Nanobody Design Against Mitochondrial Glutaredoxin-2

Target, mitochondrial glutaredoxin-2 from Lophotrochozoa: MNSLRTLVKCTGSSLLRVSQRNIMGSLFSSDTGSSNPELEQFVKEKINGNCVMVFSKTTCGFCRMAKETLNNAGATYEALEINNRPDAYEIQSILGKMTGSTTVPRVFINGKCIGGGSETKSLHNAGKLIPMIEDCGIKASL

Starting nanobody, numbered sequentially along the chain: QVQLVESGGGLVQAGGSLRLSCAASGSISNALFMGWYRQAPGKQRELVAAILLLGSIRYADSVKGRFTLSRDNAKNTVYLQMNSLKPEDTAVYYCNVYLGEDYWGQGTQVTVSS

Here is the predicted structure of the unmutated complex.
Amino acid sequence: MNSLRTLVKCTGSSLLRVSQRNIMGSLFSSDTGSSNPELEQFVKEKINGNCVMVFSKTTCGFCRMAKETLNNAGATYEALEINNRPDAYEIQSILGKMTGSTTVPRVFINGKCIGGGSETKSLHNAGKLIPMIEDCGIKASL
Amino acid sequence: QVQLVESGGGLVQAGGSLRLSCAASGSISNALFMGWYRQAPGKQRELVAAILLLGSIRYADSVKGRFTLSRDNAKNTVYLQMNSLKPEDTAVYYCNVYLGEDYWGQGTQVTVSS
């Protein structure tokens, strides 16, 4: 609950474990931080299954900036466009609990949140983005 | 909030060595990027060396073979061993850690005399 949690607004992958303690509570009402464990698992699988993962809306200018920045960095990325999904707001809520922000874009490298479109651009301009992507060790297979 | 404190800068003759240290006030084990930048007067800040989340290390071409980046997670400290120093290495060296946002040290001056 301290400075590390402030620092981890974009590292999101560590929020998952509360529900394993009390299966009975999950059956009747969520007594965890998650009301949809299957959707939460889906989101985590997208994040952990891709070197670069973008949660995005096709109508969002910052989402386009993030994608353009990743393309300029030579990245292969996976994107989930949520604007036509009935569960879009729930996905954003899950991302908000994981990262400290419900906004799109939400960009992940190696399972850790790097921020949104502005942060992605700033990392590229600082020469950090390409090394972060290459750290995956799987650039050629993406 | 993480605070970064650099030390180890100073004046050294060409061919000499310095070891820079960057002590963090909190855990850096989950940092997506940690390392050193430098900025000479009138030039843009440039990446010198970085350790990435999964442990890969990157060096600027100008320092490869002369500089060694390392970390001590128990001490939350990042080190830059600088050997065979040249006058063109003269700069302010900044420690940098990215944990979803940037943290910067205050900078430490390195001056290499010919």

Every structure and every verdict on binding here is a prediction from a computed interface, and none is a measurement.

1. Problem: Asp102, in the binder's CDR3, forms a salt bridge with target Lys128. Does D102T improve predicted binding over the parent, the best design so far? Solution: No, the mutant is predicted to bind far worse, and the parent stays. It has no reliable modeled placement. Threonine carries no charge, so losing the pairing with lysine is the likely cause.

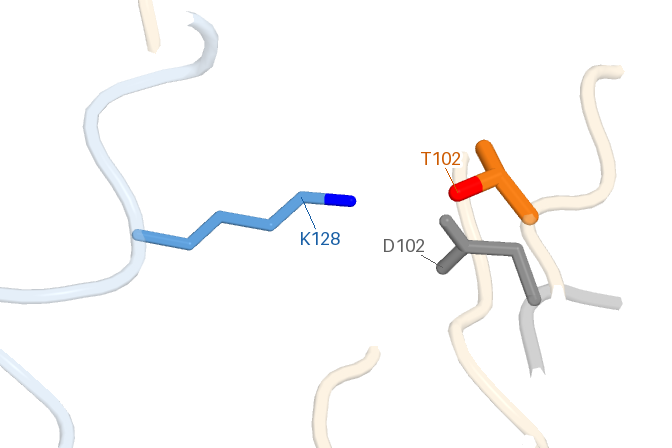
D102T beside target Lys128, with the old side chain in gray, the new one in orange and the target in blue. The close-ups each come from a single predicted structure, whose polar contacts are dashed; a bond that most other predictions lack is treated as absent in the text.

2. Problem: Binder Leu32 in CDR1 rests against target Lys112. In CDR2, Leu52 covers target Pro131, Met132 and Asp135, while Arg58 touches Pro131 and pairs with Glu134. Asp102 pairs with target Lys128. Is L32V/L52F/R58Q/D102S worth synthesizing for tighter binding? Solution: No, predicted binding is much weaker. The binder docks differently, with Val32 on target Ile133, Phe52 on Glu134 and Ile138, Gln58 grazing Ile138, and Ser102 hydrogen-bonded to Ser141. Losing Asp102 again may contribute, but the replacements cannot be separated.

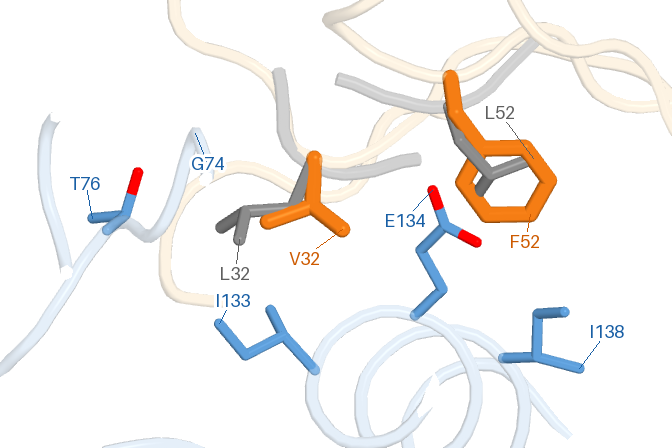
L32V and L52F with target Ile133, Glu134 and Ile138.

3. Problem: Binder Gly100, in CDR3, only brushes target Cys113 and Ile114. How does G100K stack up against the parent? Solution: It falls behind in predicted binding. Lys100 finds no lasting partner, and the backbone of binder Ser56 loses its hydrogen bond to target Asp135. The loop may depend on glycine's flexibility, though the contacts do not explain that distant loss.

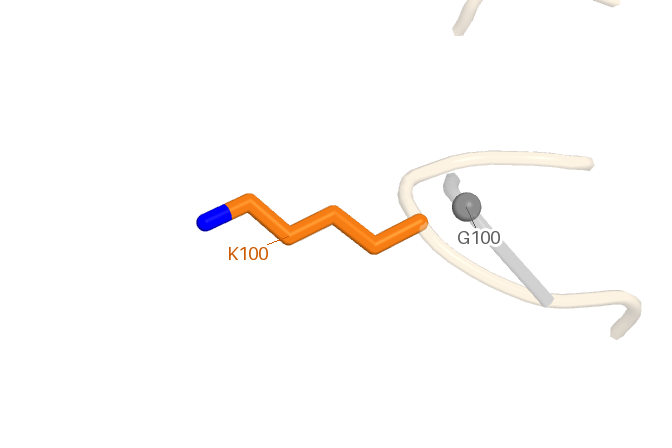
G100K, with no target residue near enough to draw.

4. Problem: Binder Asn96, in CDR3, hydrogen-bonds to target Lys128, and Gly100 lies at the edge of the interface. Is N96Y/G100V going to bind worse? Solution: Yes, far worse by prediction, with no dependable docking. A bulky tyrosine could disrupt the polar contact with the lysine, and branched valine could restrict the loop. Either or both may be responsible.

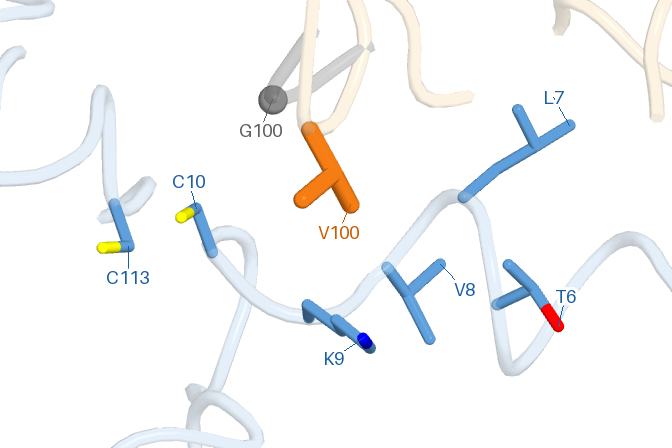
G100V overlaid on the parent's pose, near target Val8, Cys10 and Cys113.

5. Problem: Binder Phe33, in CDR1, lies against target Lys128 and Met132, and Leu53 touches Lys112. In CDR3, Tyr98 contacts target Ile114, Leu123 and Met132 and hydrogen-bonds to the Ile114 backbone, while Tyr103 has no regular partner. Is F33M/L53R/Y98F/Y103A likely to strengthen binding? Solution: No, it is predicted to weaken it. Met33 keeps the old contacts and Ala103 stays unengaged, but Phe98 loses target Ile114, and the Ser56 backbone lets go of Asp135. Arg53 gains a hydrogen bond to the target's Asn110 backbone yet brings positive charge close to Lys112. That repulsion is a plausible cost, although it is not tested alone.

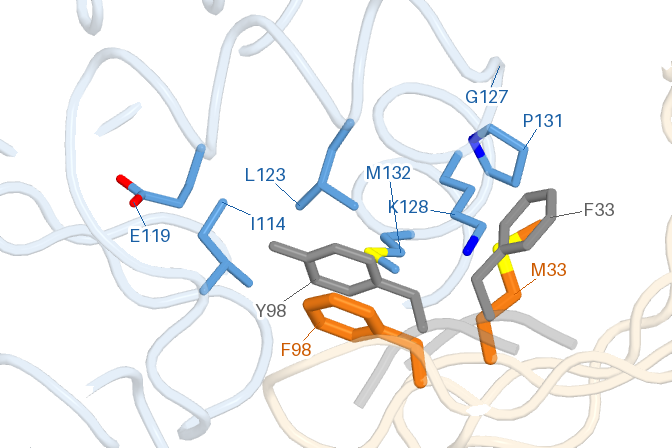
Y98F and F33M among target Ile114, Leu123, Lys128 and Met132.

6. Problem: Binder Gly55, in CDR2, just skims target Asp135. Does G55D make for better predicted binding? Solution: No, the prediction is worse. Asp55 makes no stable contact, and the backbones of binder Leu53 and Leu54 lose their hydrogen bonds to target Asp135. New packing elsewhere, including Leu53 against target Ile109 and Met132, does not compensate. The turn probably needs glycine's flexibility, and an acid near Asp135 may also be repelled.

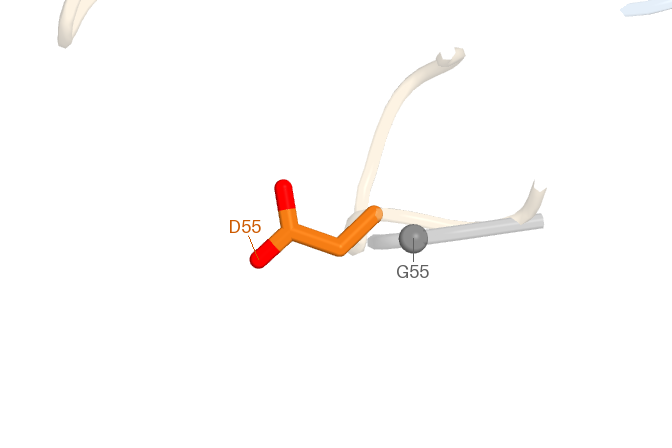
G55D, with no target residue within drawing range.

7. Problem: Binder Leu32 touches target Lys112, and Ser56 hydrogen-bonds to target Asp135 through both backbone and side chain. Does L32P/S56Y merit synthesis if the goal is a tighter complex? Solution: No, it is expected to bind far worse, and its position on the target is uncertain. Tyrosine is probably too long to reproduce serine's close hydrogen bonding, while proline may distort CDR1.

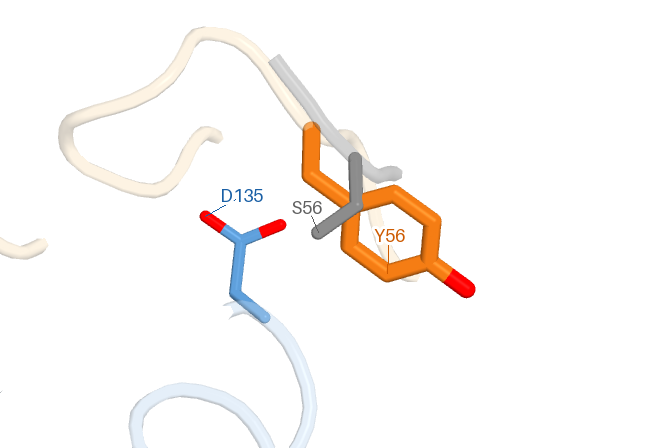
S56Y beside target Asp135.

8. Problem: Binder Leu54, in CDR2, leans on target Asn110 and Asp135, and its backbone hydrogen-bonds to Asp135. How does L54R compare with the parent? Solution: It comes out ahead in predicted binding and becomes the new parent. Arg54 keeps those contacts, reaches target Ile138, and adds hydrogen bonds to Asn110 and the backbones of Cys136 and Ile138. Binder Leu53 now touches Asn110 too. Arginine's long stem seems to preserve leucine's packing while its tip donates hydrogen bonds around the end of the target helix.

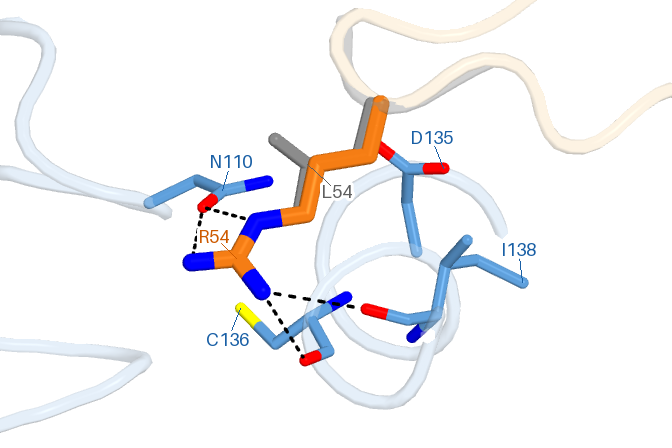
L54R with target Asn110, Asp135, Cys136 and Ile138.

9. Problem: The ring of binder Phe33 sits against target Lys128 and Met132. Will F33D bind worse than the parent? Solution: Yes, predicted binding drops sharply, and no trustworthy pose emerges. An acid might seem a natural partner for lysine, but this position apparently needs nonpolar bulk against the lysine's hydrocarbon stem and the methionine.

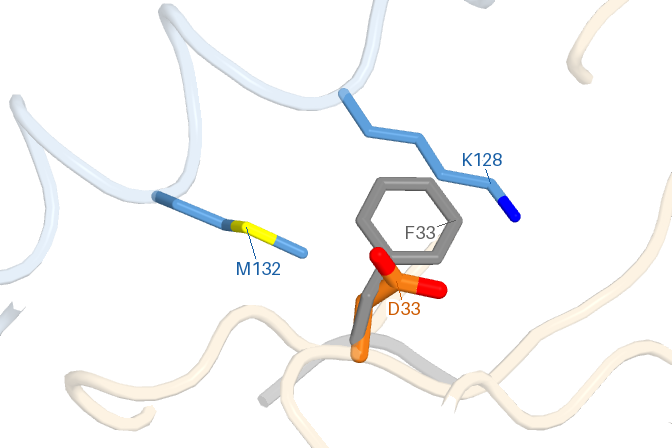
F33D overlaid on the parent's pose, beside target Lys128 and Met132.

10. Problem: Binder Gly55 and Gly100 graze target Asp135 and Ile114, respectively. Arg58 pairs with target Glu134, and Asn96 hydrogen-bonds to Lys128. Is G55N/R58V/N96D/G100R likely to tighten binding? Solution: No, it is predicted to loosen it greatly. Asp96 forms a salt bridge with target Lys128, but the binder shifts. Val58 only skims target Asp135, Asn55 and Arg100 find no regular partners, and the Leu53 backbone loses its hydrogen bond to Asp135. Replacing both glycines may be costly, given that each has already fared poorly when changed alone.

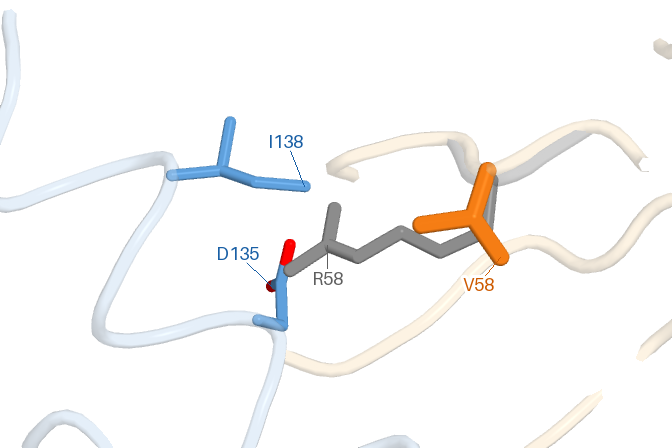
R58V near target Asp135 and Ile138.

11. Problem: Binder Phe33 contacts target Lys128 and Met132, while Arg54 hydrogen-bonds to Asn110, Asp135, Cys136 and Ile138. Does F33A/R54E raise predicted affinity? Solution: No, it lowers it steeply and leaves no credible docking. Alanine removes most of the nonpolar surface at position 33. Glutamate cannot donate arginine's side-chain hydrogen bonds and brings negative charge toward target Asp135. Both changes could hurt.

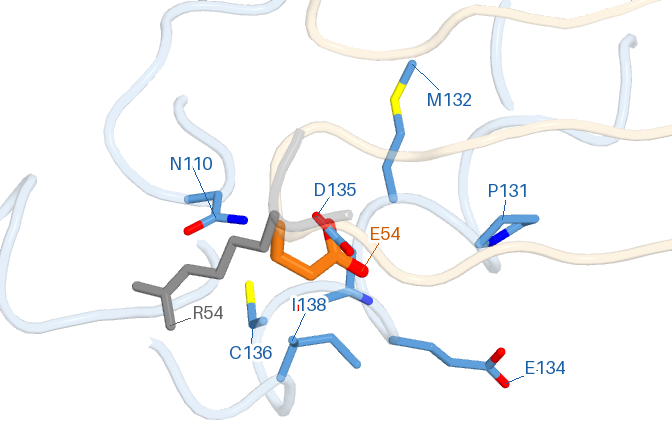
R54E overlaid on the parent's pose, near target Asn110, Asp135, Cys136 and Ile138.

12. Problem: Binder Leu32 now touches target Lys112 and Met132. Tyr98 rests on target Leu123 and Met132 and hydrogen-bonds to the Ile114 backbone. Is L32M/Y98F worth making for stronger binding? Solution: Yes, it is predicted to bind better and becomes the parent. Met32 keeps leucine's partners. Phe98 gives up the hydrogen bond but nestles against target Ile114, Leu123 and Met132, and binder Arg54 gains packing with Cys136. This nonpolar patch apparently does not require the hydroxyl. Y98F also appears in the poorer mutant 5, however, and neither replacement can take sole credit.

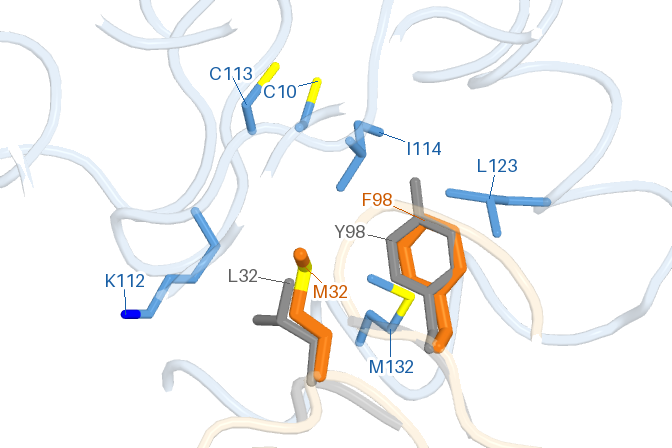
Y98F and L32M with target Lys112, Ile114, Leu123 and Met132.

13. Problem: Binder Arg58 touches target Pro131 and pairs with Glu134, while Phe98 covers target Ile114, Leu123 and Met132. Where does R58I/F98N stand relative to the parent? Solution: It trails far behind in predicted binding, without a convincing placement. Small, polar asparagine is probably a poor cover for the hydrophobic patch. Isoleucine also removes the salt bridge, but its share of the loss is unknown.

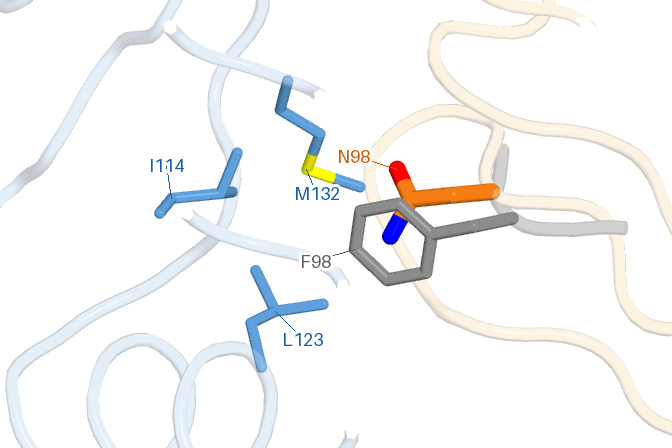
F98N facing target Ile114, Leu123 and Met132.

14. Problem: In the current parent, binder Phe33 lies along target Lys128. Is F33S going to weaken binding? Solution: Yes, the predicted loss is large. The binder adopts another pose, in which Ser33 merely brushes target Pro86. Together with the aspartate and alanine mutants, this suggests that position 33 needs a sizable hydrophobic side chain to hold the binder in place.

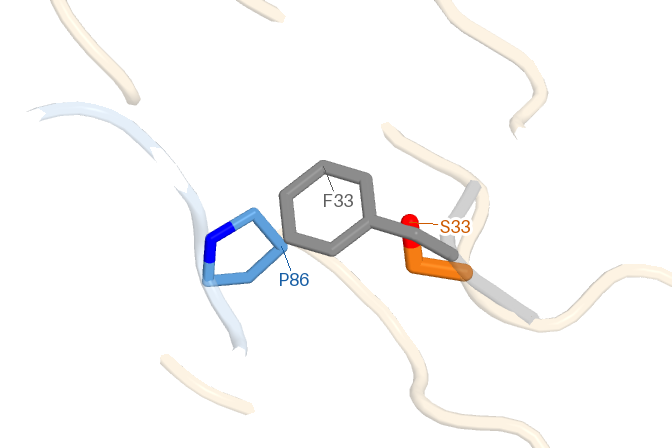
F33S near target Pro86.

15. Problem: Binder Arg54 stretches across target Asn110, Asp135, Cys136, Ile138 and Ala140. Is R54I likely to strengthen binding? Solution: No, predicted binding weakens. Ile54 retains packing with target Asn110 and Asp135 and its backbone hydrogen bond to Asp135, much like the original leucine. The other contacts disappear, which supports the idea that arginine's advantage lies in its reach and its hydrogen-bonding tip.

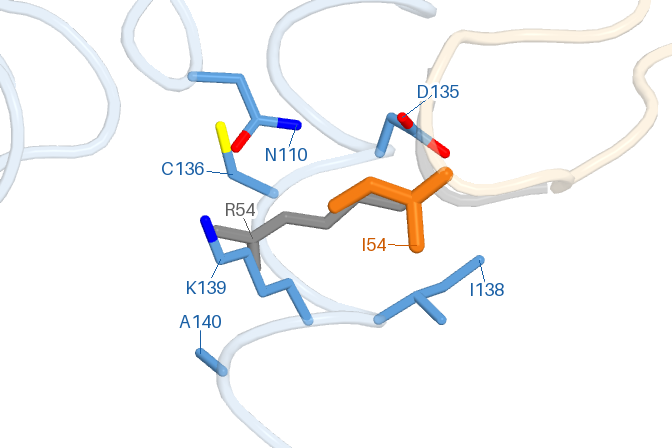
R54I with target Asn110, Asp135, Cys136 and Ile138.

16. Problem: Binder Leu53 touches target Asn110 and Lys112, and the Arg54 side chain hydrogen-bonds to Asn110, Cys136 and Ile138. Does L53F/R54Y give better modeled binding? Solution: No, it is expected to bind worse. Both backbones still hold target Asp135, but Phe53 loses Asn110. Tyr54 lies against target Asn110, Asp135, Ile138 and Lys139 without making arginine's side-chain hydrogen bonds. Aromatic bulk seems an inadequate substitute for them, though Phe53 may also contribute.

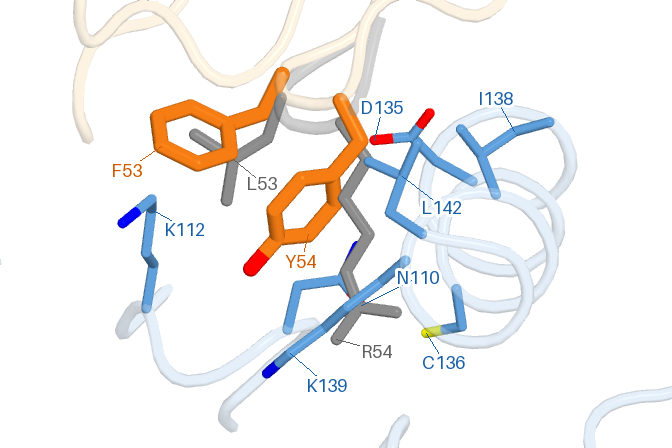
R54Y and L53F with target Asn110, Lys112, Asp135 and Ile138.

17. Problem: Binder Phe33 contacts target Lys128, and Arg58 touches Pro131 and pairs with Glu134. Binder Met34 in CDR1 and Leu99 in CDR3 have no consistent target partners. Is F33L/M34V/R58Y/L99D worth synthesizing for tighter binding? Solution: Yes, it is predicted to bind better and replaces the parent. Asp99 forms a new salt bridge with target Lys112, Leu33 keeps the Lys128 contact, and Val34 remains unengaged. Tyr58 stays on target Pro131 but gives up Glu134. Binder Tyr37 gains a hydrogen bond to Lys128, and Phe98 trades Ile114 for Lys128, while Arg54 loses its hydrogen bond to Ile138. The new charge pair is a plausible source of the gain, but no mutant isolates it.

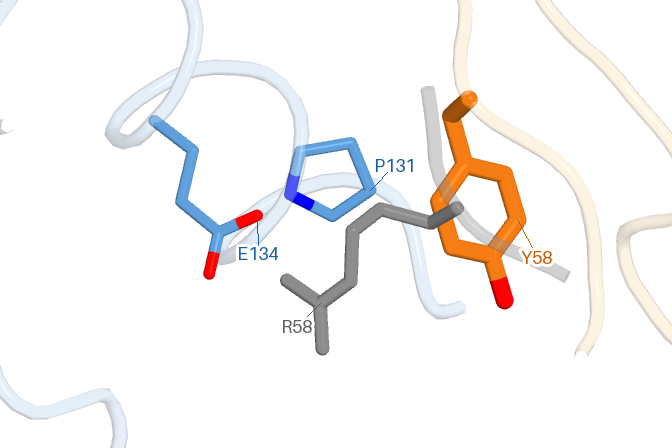
R58Y beside target Pro131 and Glu134.

The best design overall is mutant 17, which carries L32M/F33L/M34V/L54R/R58Y/Y98F/L99D. It is predicted to bind far better than the starting nanobody, and its interface is modeled with confidence.

Final sequence: QVQLVESGGGLVQAGGSLRLSCAASGSISNAMLVGWYRQAPGKQRELVAAILLRGSIYYADSVKGRFTLSRDNAKNTVYLQMNSLKPEDTAVYYCNVFDGEDYWGQGTQVTVSS

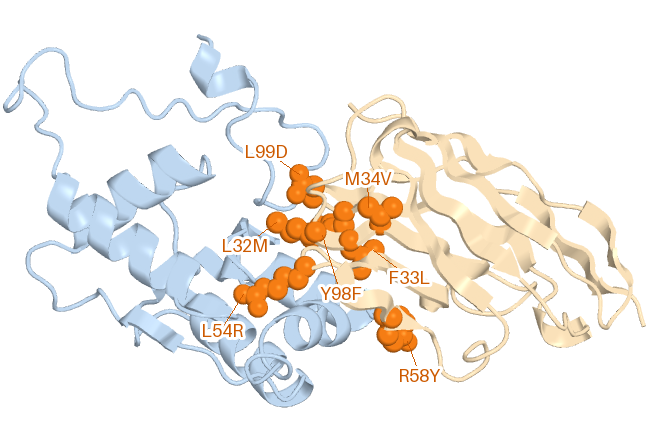
The whole final complex, with the target in pale blue, the binder in pale orange and the side chains that differ from the start as orange spheres.

The predictions favor a binder that surrounds target Lys128. Binder Asp102 supplies the opposite charge, Asn96 and framework Tyr37 supply hydrogen bonds, and a sizable nonpolar residue at 33, such as leucine or phenylalanine, lies alongside. An aromatic ring at binder position 98 suits target Leu123 and Met132, with Leu52 and Tyr58 covering the helix around Pro131. Target Lys112 accommodates nonpolar side chains at binder positions 32 and 53 and an acid at 99.

Target Asp135 is the other anchor, held by the binder's backbone at 53, 54 and 56 and by the Ser56 hydroxyl. Arginine is the best residue tried at 54, probably because it adds hydrogen bonding around target Asn110 and the helix end. The salt bridge to target Glu134 appears dispensable.

The predictions argue against neutralizing binder Asp102, putting small or polar residues at 33, or replacing Gly55, Gly100 or Arg54. With less certainty, since these changes come only in combinations, they also disfavor bulk at 56 or 96, a small polar residue at 98, a positive charge at 53 and an acid at 54.